# Fitting a nanobody to a nucleotidyl transferase domain

How can a binder cover greasy side chains that sit right beside polar and charged ones? Burying hydrocarbon is generally favourable, but a polar group stripped of water needs a new partner. This largely helical site on a polymerase nucleotidyl transferase domain-containing protein from Actinomycetota poses that problem, mixing alanine, isoleucine, leucine and valine with serine, glutamine, histidine and glutamate.

Target sequence: MLDAAAPILRSIAEEHGYSRLAVFGSVARRRARDDSDIDLVVEAPAGISSFDFIRFRQLLEQVLGRQIDLVEYGGLKPGLDDDIRREAVLL

Starting nanobody (VHH): QLQLVESGGGLVQAGGSLRLSCTASGSARNMGWFRQGPGKEREFVAVILIPLGSTYYVDSVKGRFTISRDNAKNTLYLQMNSLKSEDTAVYYCAATAGPDAELFSYWGKGTRVTVSS

Here is the predicted structure of the unmutated complex.
Amino acid sequence: MLDAAAPILRSIAEEHGYSRLAVFGSVARRRARDDSDIDLVVEAPAGISSFDFIRFRQLLEQVLGRQIDLVEYGGLKPGLDDDIRREAVLL
Amino acid sequence: QLQLVESGGGLVQAGGSLRLSCTASGSARNMGWFRQGPGKEREFVAVILIPLGSTYYVDSVKGRFTISRDNAKNTLYLQMNSLKSEDTAVYYCAATAGPDAELFSYWGKGTRVTVSS
């Protein structure tokens, strides 16, 4: 599913100043169903607004045709989000 | 179901230009161009997100290639300028249609572009 999309997602991220875009959750574990949300984590540029972050997520959703749970590396909490850090697979 | 027909390929000298066309038989959510050069795997070239109109390109073609779409005709274009020998490839039109999770499930048969130097 993501193999054909990965170059496109990287291009969107780069154009908007994001880096280290990675997948986690059921897609990273290769257990995703057709109706599963797609879990992504990303490094946002300094000073990015909430509006810009939401717009970036929406662009990724447009490419994937699926809802996306998008989180920032900087927002991950120790202990609570350690699974995300361990699972993430760079796109 | 969705059918994609490319045209506009040919032989061109380095530095020249070509415009590729792809006519779709129906609506698509994302449309794009991919290419496969001799002995290489198929690679992404450009995409236009529909209906938003946002466009994205592989780095090697930025500033030289322009993707566009005529919504009324369901036709996708790729304007290729300043062509280089490394642009030699079969160019494929591809599309995502409907809400399914299988991206770029529809492909044309391709049109050959040869850039001589």

Residues are numbered sequentially along each chain, not by an antibody scheme. Every structure and binding outcome here is computed, and none is measured. Each trial makes a swap in the running best, initially the starting nanobody.

## 1. P51Y

The binder's Pro51 only grazes the target's Gln62. With P51Y, would you expect a stronger or weaker binder?

Prediction: Neither; it is comparable to before. Tyr51 rests against Gln62 and hydrogen-bonds to it through its own backbone, but the binder's Arg29 and Leu52 lose their contacts with that residue. Gains and losses may cancel, and the swap is not kept.

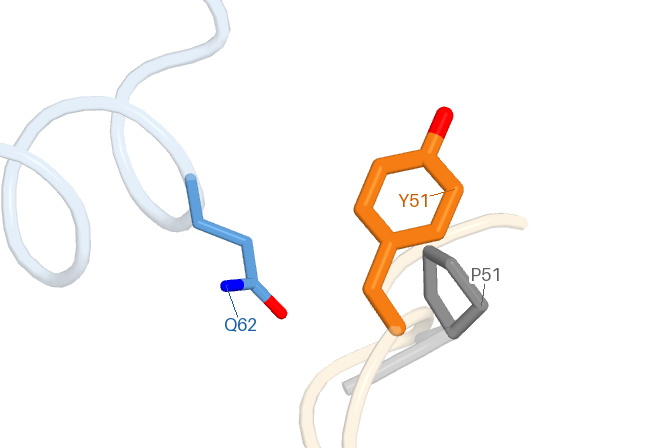
P51Y beside target Gln62, with the old side chain gray, the new one orange and the target blue. Each close-up shows one of several predicted models, with close polar atoms joined by dashes; only those that persist from model to model count as bonds in the text.

## 2. Y56L

The binder's Tyr56 lies against target Ser11, Ile12 and Glu15 and hydrogen-bonds to His16. Is the Y56L variant predicted to bind better or worse than the running best?

Prediction: Worse, so Tyr56 stays. No reliable pose emerges, but leucine lacks both the ring and the hydroxyl, which plausibly suit this partly polar stretch of helix.

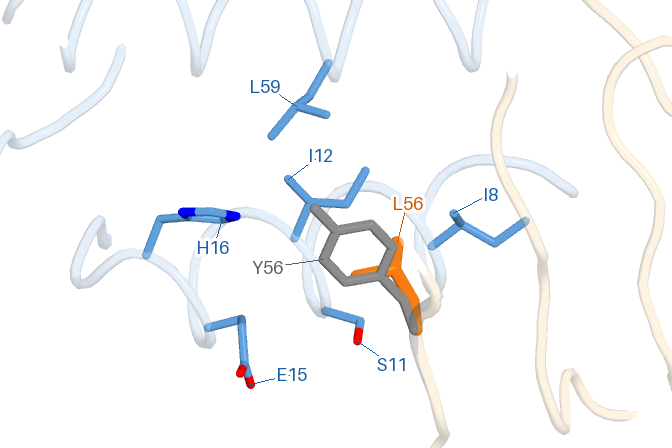
Y56L laid onto the earlier design's pose, with target Ile8, Ser11, Ile12, Glu15, His16 and Leu59.

## 3. V47W

The binder's Val47 makes a hydrophobic contact with target Ile8. What does V47W do to the modelled interaction?

Prediction: It loosens the interaction, and Val47 stays. Tryptophan's placement is uncertain; its double ring may be too bulky for a space that accommodates valine.

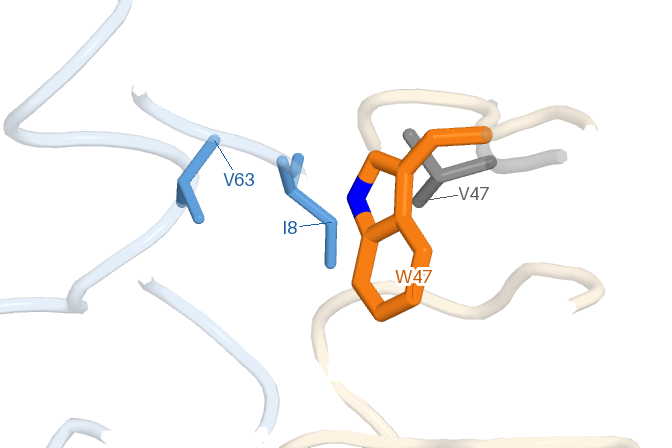
V47W with target Ile8 and Val63.

## 4. P99Y

Pro99, in the binder's third hypervariable loop, just brushes target Gly65. What is the verdict on P99Y?

Prediction: Neutral, with computed binding about unchanged, so Pro99 remains. The variant has no dependable pose, leaving no contacts to explain why so different a side chain is tolerated.

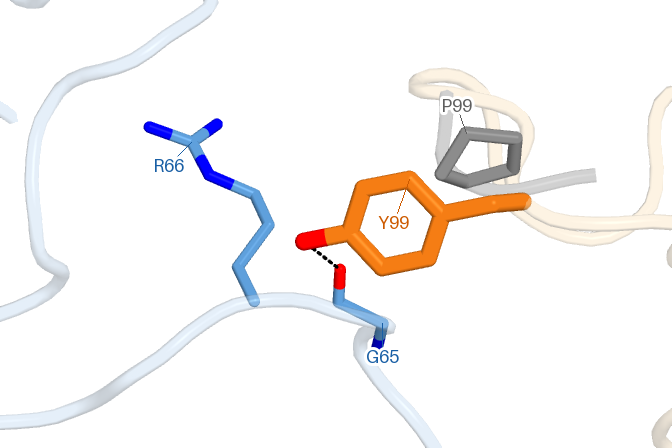
P99Y with target Gly65 and Arg66.

## 5. Y56W

The binder's Tyr56 spans target Ser11, Ile12 and Glu15, with a hydrogen bond to His16. Does Y56W weaken the predicted interaction?

Prediction: Yes, it does, and the swap is dropped. The new contacts are unresolved, but an aromatic ring alone seems insufficient. Tryptophan is larger and carries its hydrogen-bond donor in a different place.

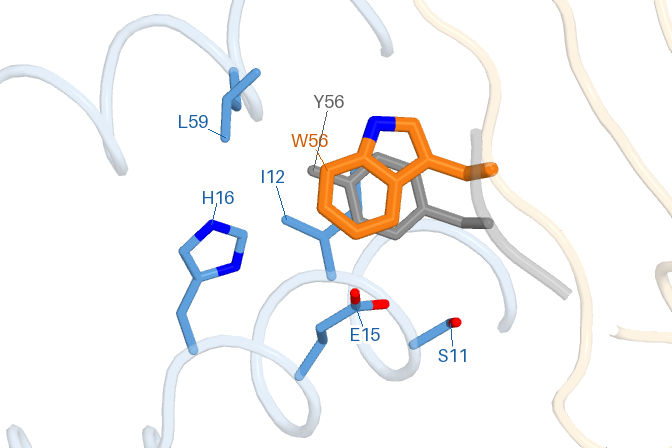
Y56W with target Ser11, Ile12, Glu15, His16 and Leu59.

## 6. Y56H

Y56H puts a smaller polar ring where the binder's tyrosine meets target Ser11, Ile12, Glu15 and His16. True or false: the variant is expected to bind less well than the running best?

Prediction: False; it binds about as well in the model. His56 touches Ile12 and hydrogen-bonds to Glu15, perhaps compensating for the lost His16 bond. Target Gln62 gains contact with the binder's Pro51 and loses it with Arg29 and Leu52. Without a clear gain, Tyr56 stays.

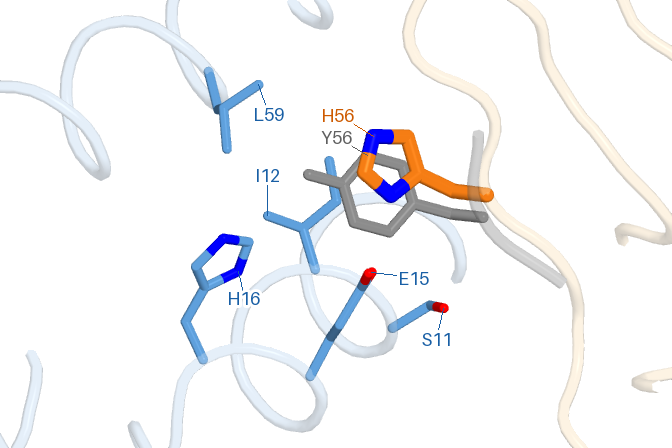
Y56H with target Ser11, Ile12, Glu15, His16 and Leu59.

## 7. L49Y

The binder's Leu49 sits against target Gln62 and Val63. If L49Y is made, would you predict a stronger or weaker binder?

Prediction: Weaker, so Leu49 is retained. With no trustworthy pose, the reason is a guess: a long, rigid ring may fit against this helix less easily than leucine does.

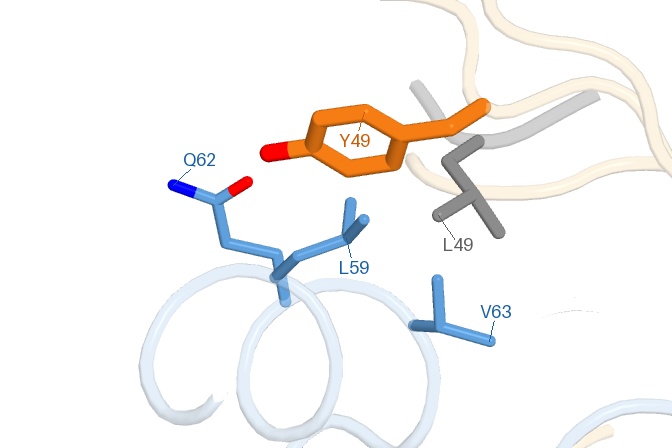
L49Y with target Leu59, Gln62 and Val63.

## 8. L103F

The binder's Leu103 touches target Ala5 and Leu64. Would you expect the L103F variant to bind better or worse than the running best?

Prediction: Better, and L103F is carried forward. Phe103 gives up Leu64 but covers target Ala4, Ala5, Ile8 and Val63. Its broad face probably buries more of this nonpolar patch, where small alanines leave room for a ring. Elsewhere, the binder's Arg29 and Asn30 gain contacts with target Gln62, while Leu52 leaves Gln62 and Val47 leaves Ile8.

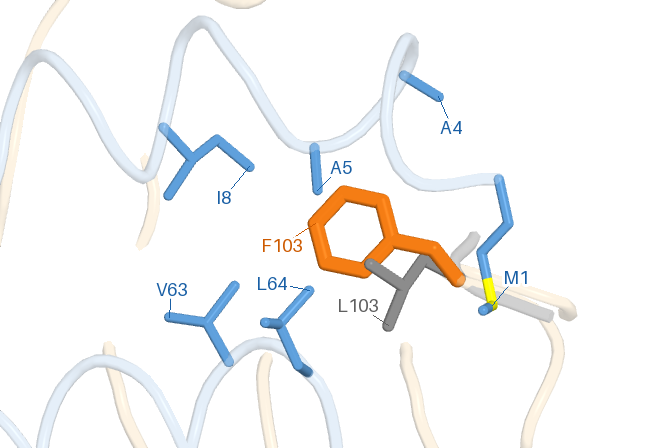
L103F with target Met1, Ala4, Ala5, Ile8, Val63 and Leu64.

## 9. Y56Q

The binder's Tyr56 now leans on target His16 as well as Ser11, Ile12 and Glu15, and keeps its His16 hydrogen bond. What does Y56Q do to the computed interaction?

Prediction: It loosens it, so Tyr56 stays. Gln56 hydrogen-bonds to Ser11 and Glu15 and touches Ile12, but loses His16. The binder's Val47 and Pro51 gain contacts, while Arg29 and Asn30 lose their recent gains. The new hydrogen bonds apparently cannot replace a well-fitted ring, perhaps because a flexible side chain costs more to hold still.

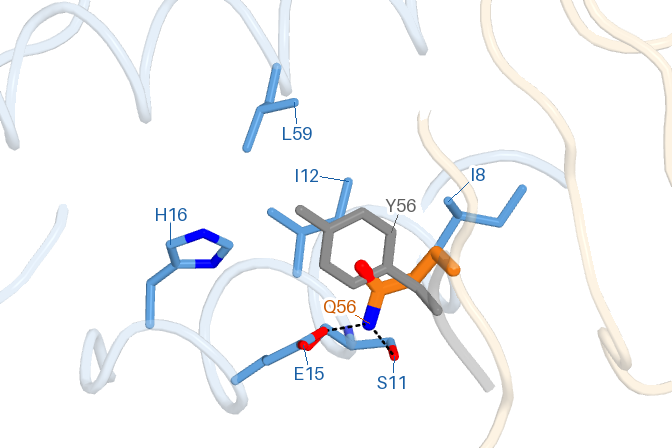
Y56Q with target Ile8, Ser11, Ile12, Glu15, His16 and Leu59.

## 10. N30L

The binder's Asn30 presses against target Gln62 and forms hydrogen bonds with it, including to its backbone. What is the verdict on N30L?

Prediction: Favourable; modelled binding improves, and N30L joins the running best. Leu30 settles on target Val63, suggesting that covering hydrocarbon here is worth more than hydrogen bonds that water could also supply. The binder's Val47 regains target Ile8, Phe44 reaches Ser11, and Arg29 bonds to the Val63 backbone. Arg29 also loses some contact with Gln62, and the binder's Ile50 loses its backbone bond there.

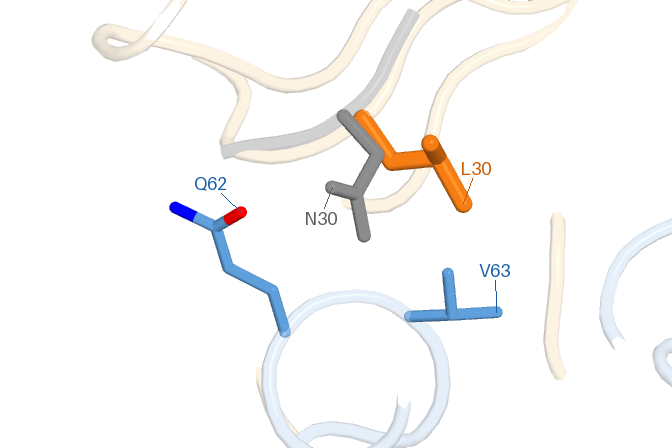
N30L with target Gln62 and Val63.

## 11. R29K

The binder's Arg29 hydrogen-bonds to the backbone of target Gln62 and Val63. Does R29K weaken the predicted interaction?

Prediction: No, the interaction tightens, and R29K is kept. Lys29 bonds to Gln62 through its own backbone, the binder's Ile50 recovers its bond to Gln62, and Leu49 slips off target Val63. The positive charge is preserved, so the gain may come from how the backbone settles, though the contacts do not clearly explain it.

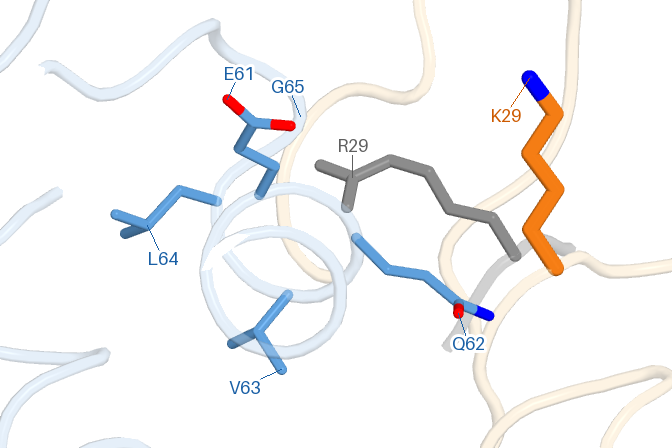
R29K with target Glu61, Gln62, Val63, Leu64 and Gly65.

## 12. V47E

In the running best, the binder's Val47 rests on target Ile8. True or false: with V47E, the nanobody is expected to bind less well?

Prediction: True, and by a large margin, so Val47 stays. The model cannot place the variant reliably. A likely cause is the cost of pulling a carboxylate out of water to face hydrocarbon.

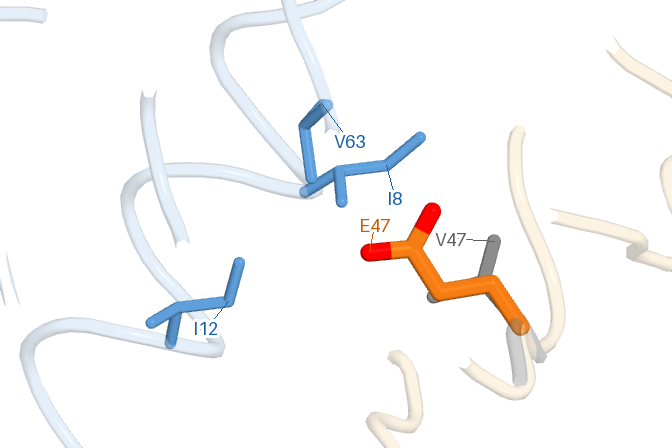
V47E laid onto the earlier design's pose, with target Ile8, Ile12 and Val63.

## 13. V47K

V47K puts a positive charge where the binder's valine meets target Ile8. Would you expect a stronger or weaker binder?

Prediction: Far weaker, again without a reliable pose, and the swap is discarded. Both charges fare badly, and tryptophan also loses ground, so the position probably needs a compact, nonpolar side chain.

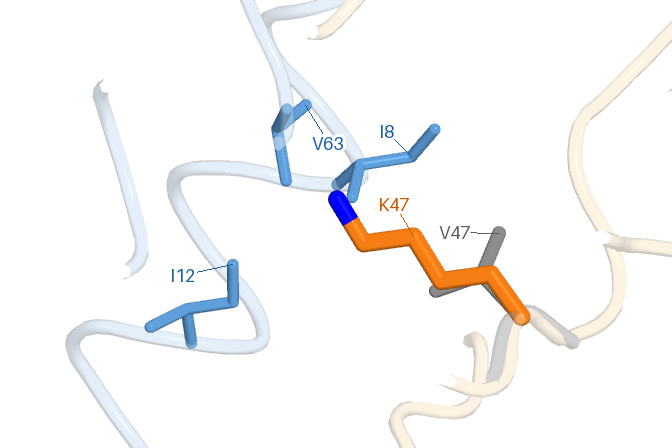
V47K laid onto the earlier design's pose, with target Ile8, Ile12 and Val63.

## 14. I50Y

The binder's Ile50 hydrogen-bonds through its backbone to target Gln62. Is the I50Y variant predicted to bind better or worse than the running best?

Prediction: Worse, so Ile50 remains. Tyr50 keeps that bond, but the binder's Lys29 loses its own backbone bond to Gln62. The larger side chain may disturb the neighbouring loop.

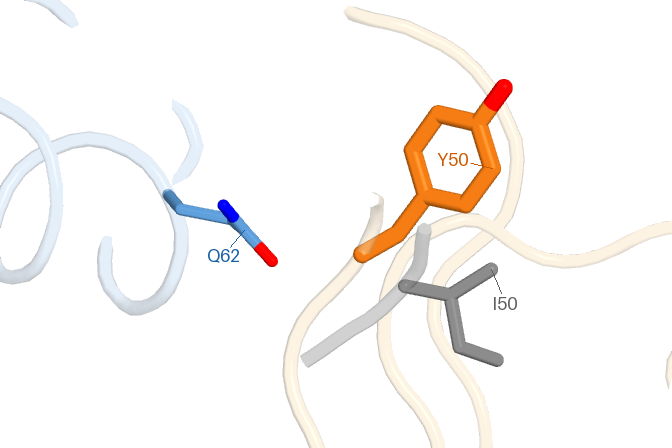
I50Y with target Gln62.

## 15. D100S

The binder's Asp100 makes only glancing contact with target Gly65. What does D100S do to the modelled interaction?

Prediction: Nothing notable; the interaction holds, and the swap is not adopted. Ser100 finds no lasting partner on the target, which suggests that this position contributes little.

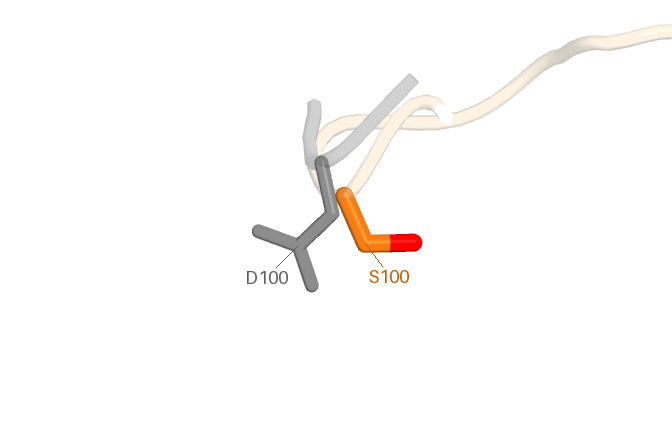
D100S, with no target residue close enough to be drawn.

## 16. Y56H

With L103F, N30L and R29K in place, the binder's Tyr56 still contacts target Ser11, Ile12 and Glu15 and both touches and hydrogen-bonds to His16. What is the verdict on Y56H here?

Prediction: Unfavourable, with far weaker computed binding, so Tyr56 stays. The same swap is neutral in trial 6. The revised interface may no longer accommodate histidine's alternative contacts, but there is no reliable pose to confirm this.

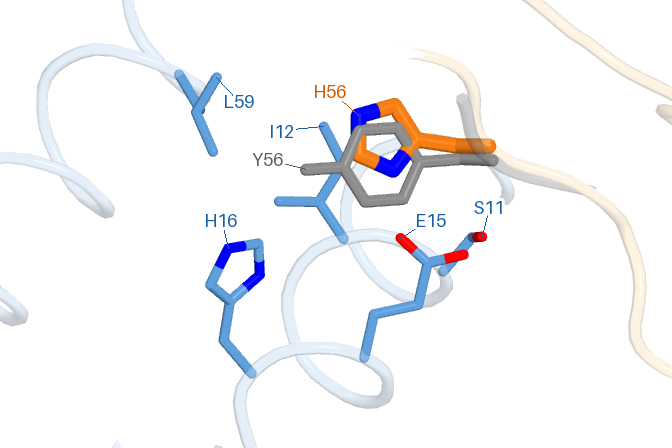
Y56H with target Ser11, Ile12, Glu15, His16 and Leu59.

## What this target wants from a binder

The overall best design carries R29K, N30L and L103F. It is predicted to bind far better than the starting nanobody, with moderate confidence in its interface.

Final sequence: QLQLVESGGGLVQAGGSLRLSCTASGSAKLMGWFRQGPGKEREFVAVILIPLGSTYYVDSVKGRFTISRDNAKNTLYLQMNSLKSEDTAVYYCAATAGPDAEFFSYWGKGTRVTVSS

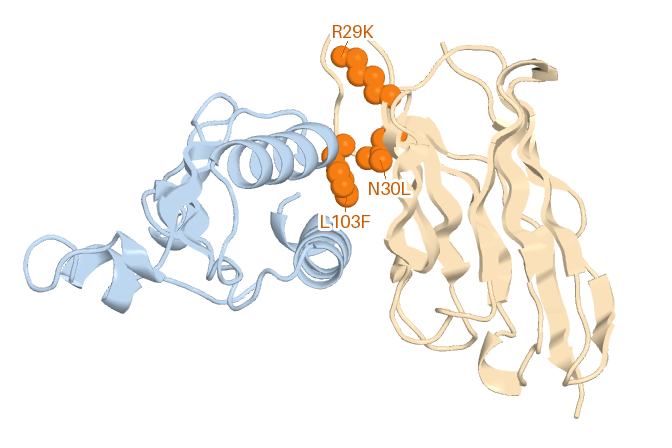
The whole final complex, with the target pale blue, the binder pale orange and the side chains that differ from the start as orange spheres.

The predictions favour well-fitted nonpolar cover around target Ile8 and Val63. On the binder, that means phenylalanine at 103, leucine at 30 and a compact valine at 47. Its Phe44 and Phe104, both untested, also meet Ile8, while Leu49 lies against target Leu59 and Gln62.

At the polar margins, the predictions favour tyrosine at binder position 56, combining ring packing with a hydrogen bond to target His16, and lysine over arginine at 29. The backbones of binder Lys29 and Ile50 bond to target Gln62, and that of Tyr57 to target Ser11. Binder Lys62 forms a salt bridge with target Glu15, while binder Asp59 sits near the like-charged target Glu14; neither pairing is tested.

The predictions argue against charge at binder position 47, bulky aromatics at 47, 49 or 50, and replacing Tyr56, where even a swap tolerated in one design can be costly in another.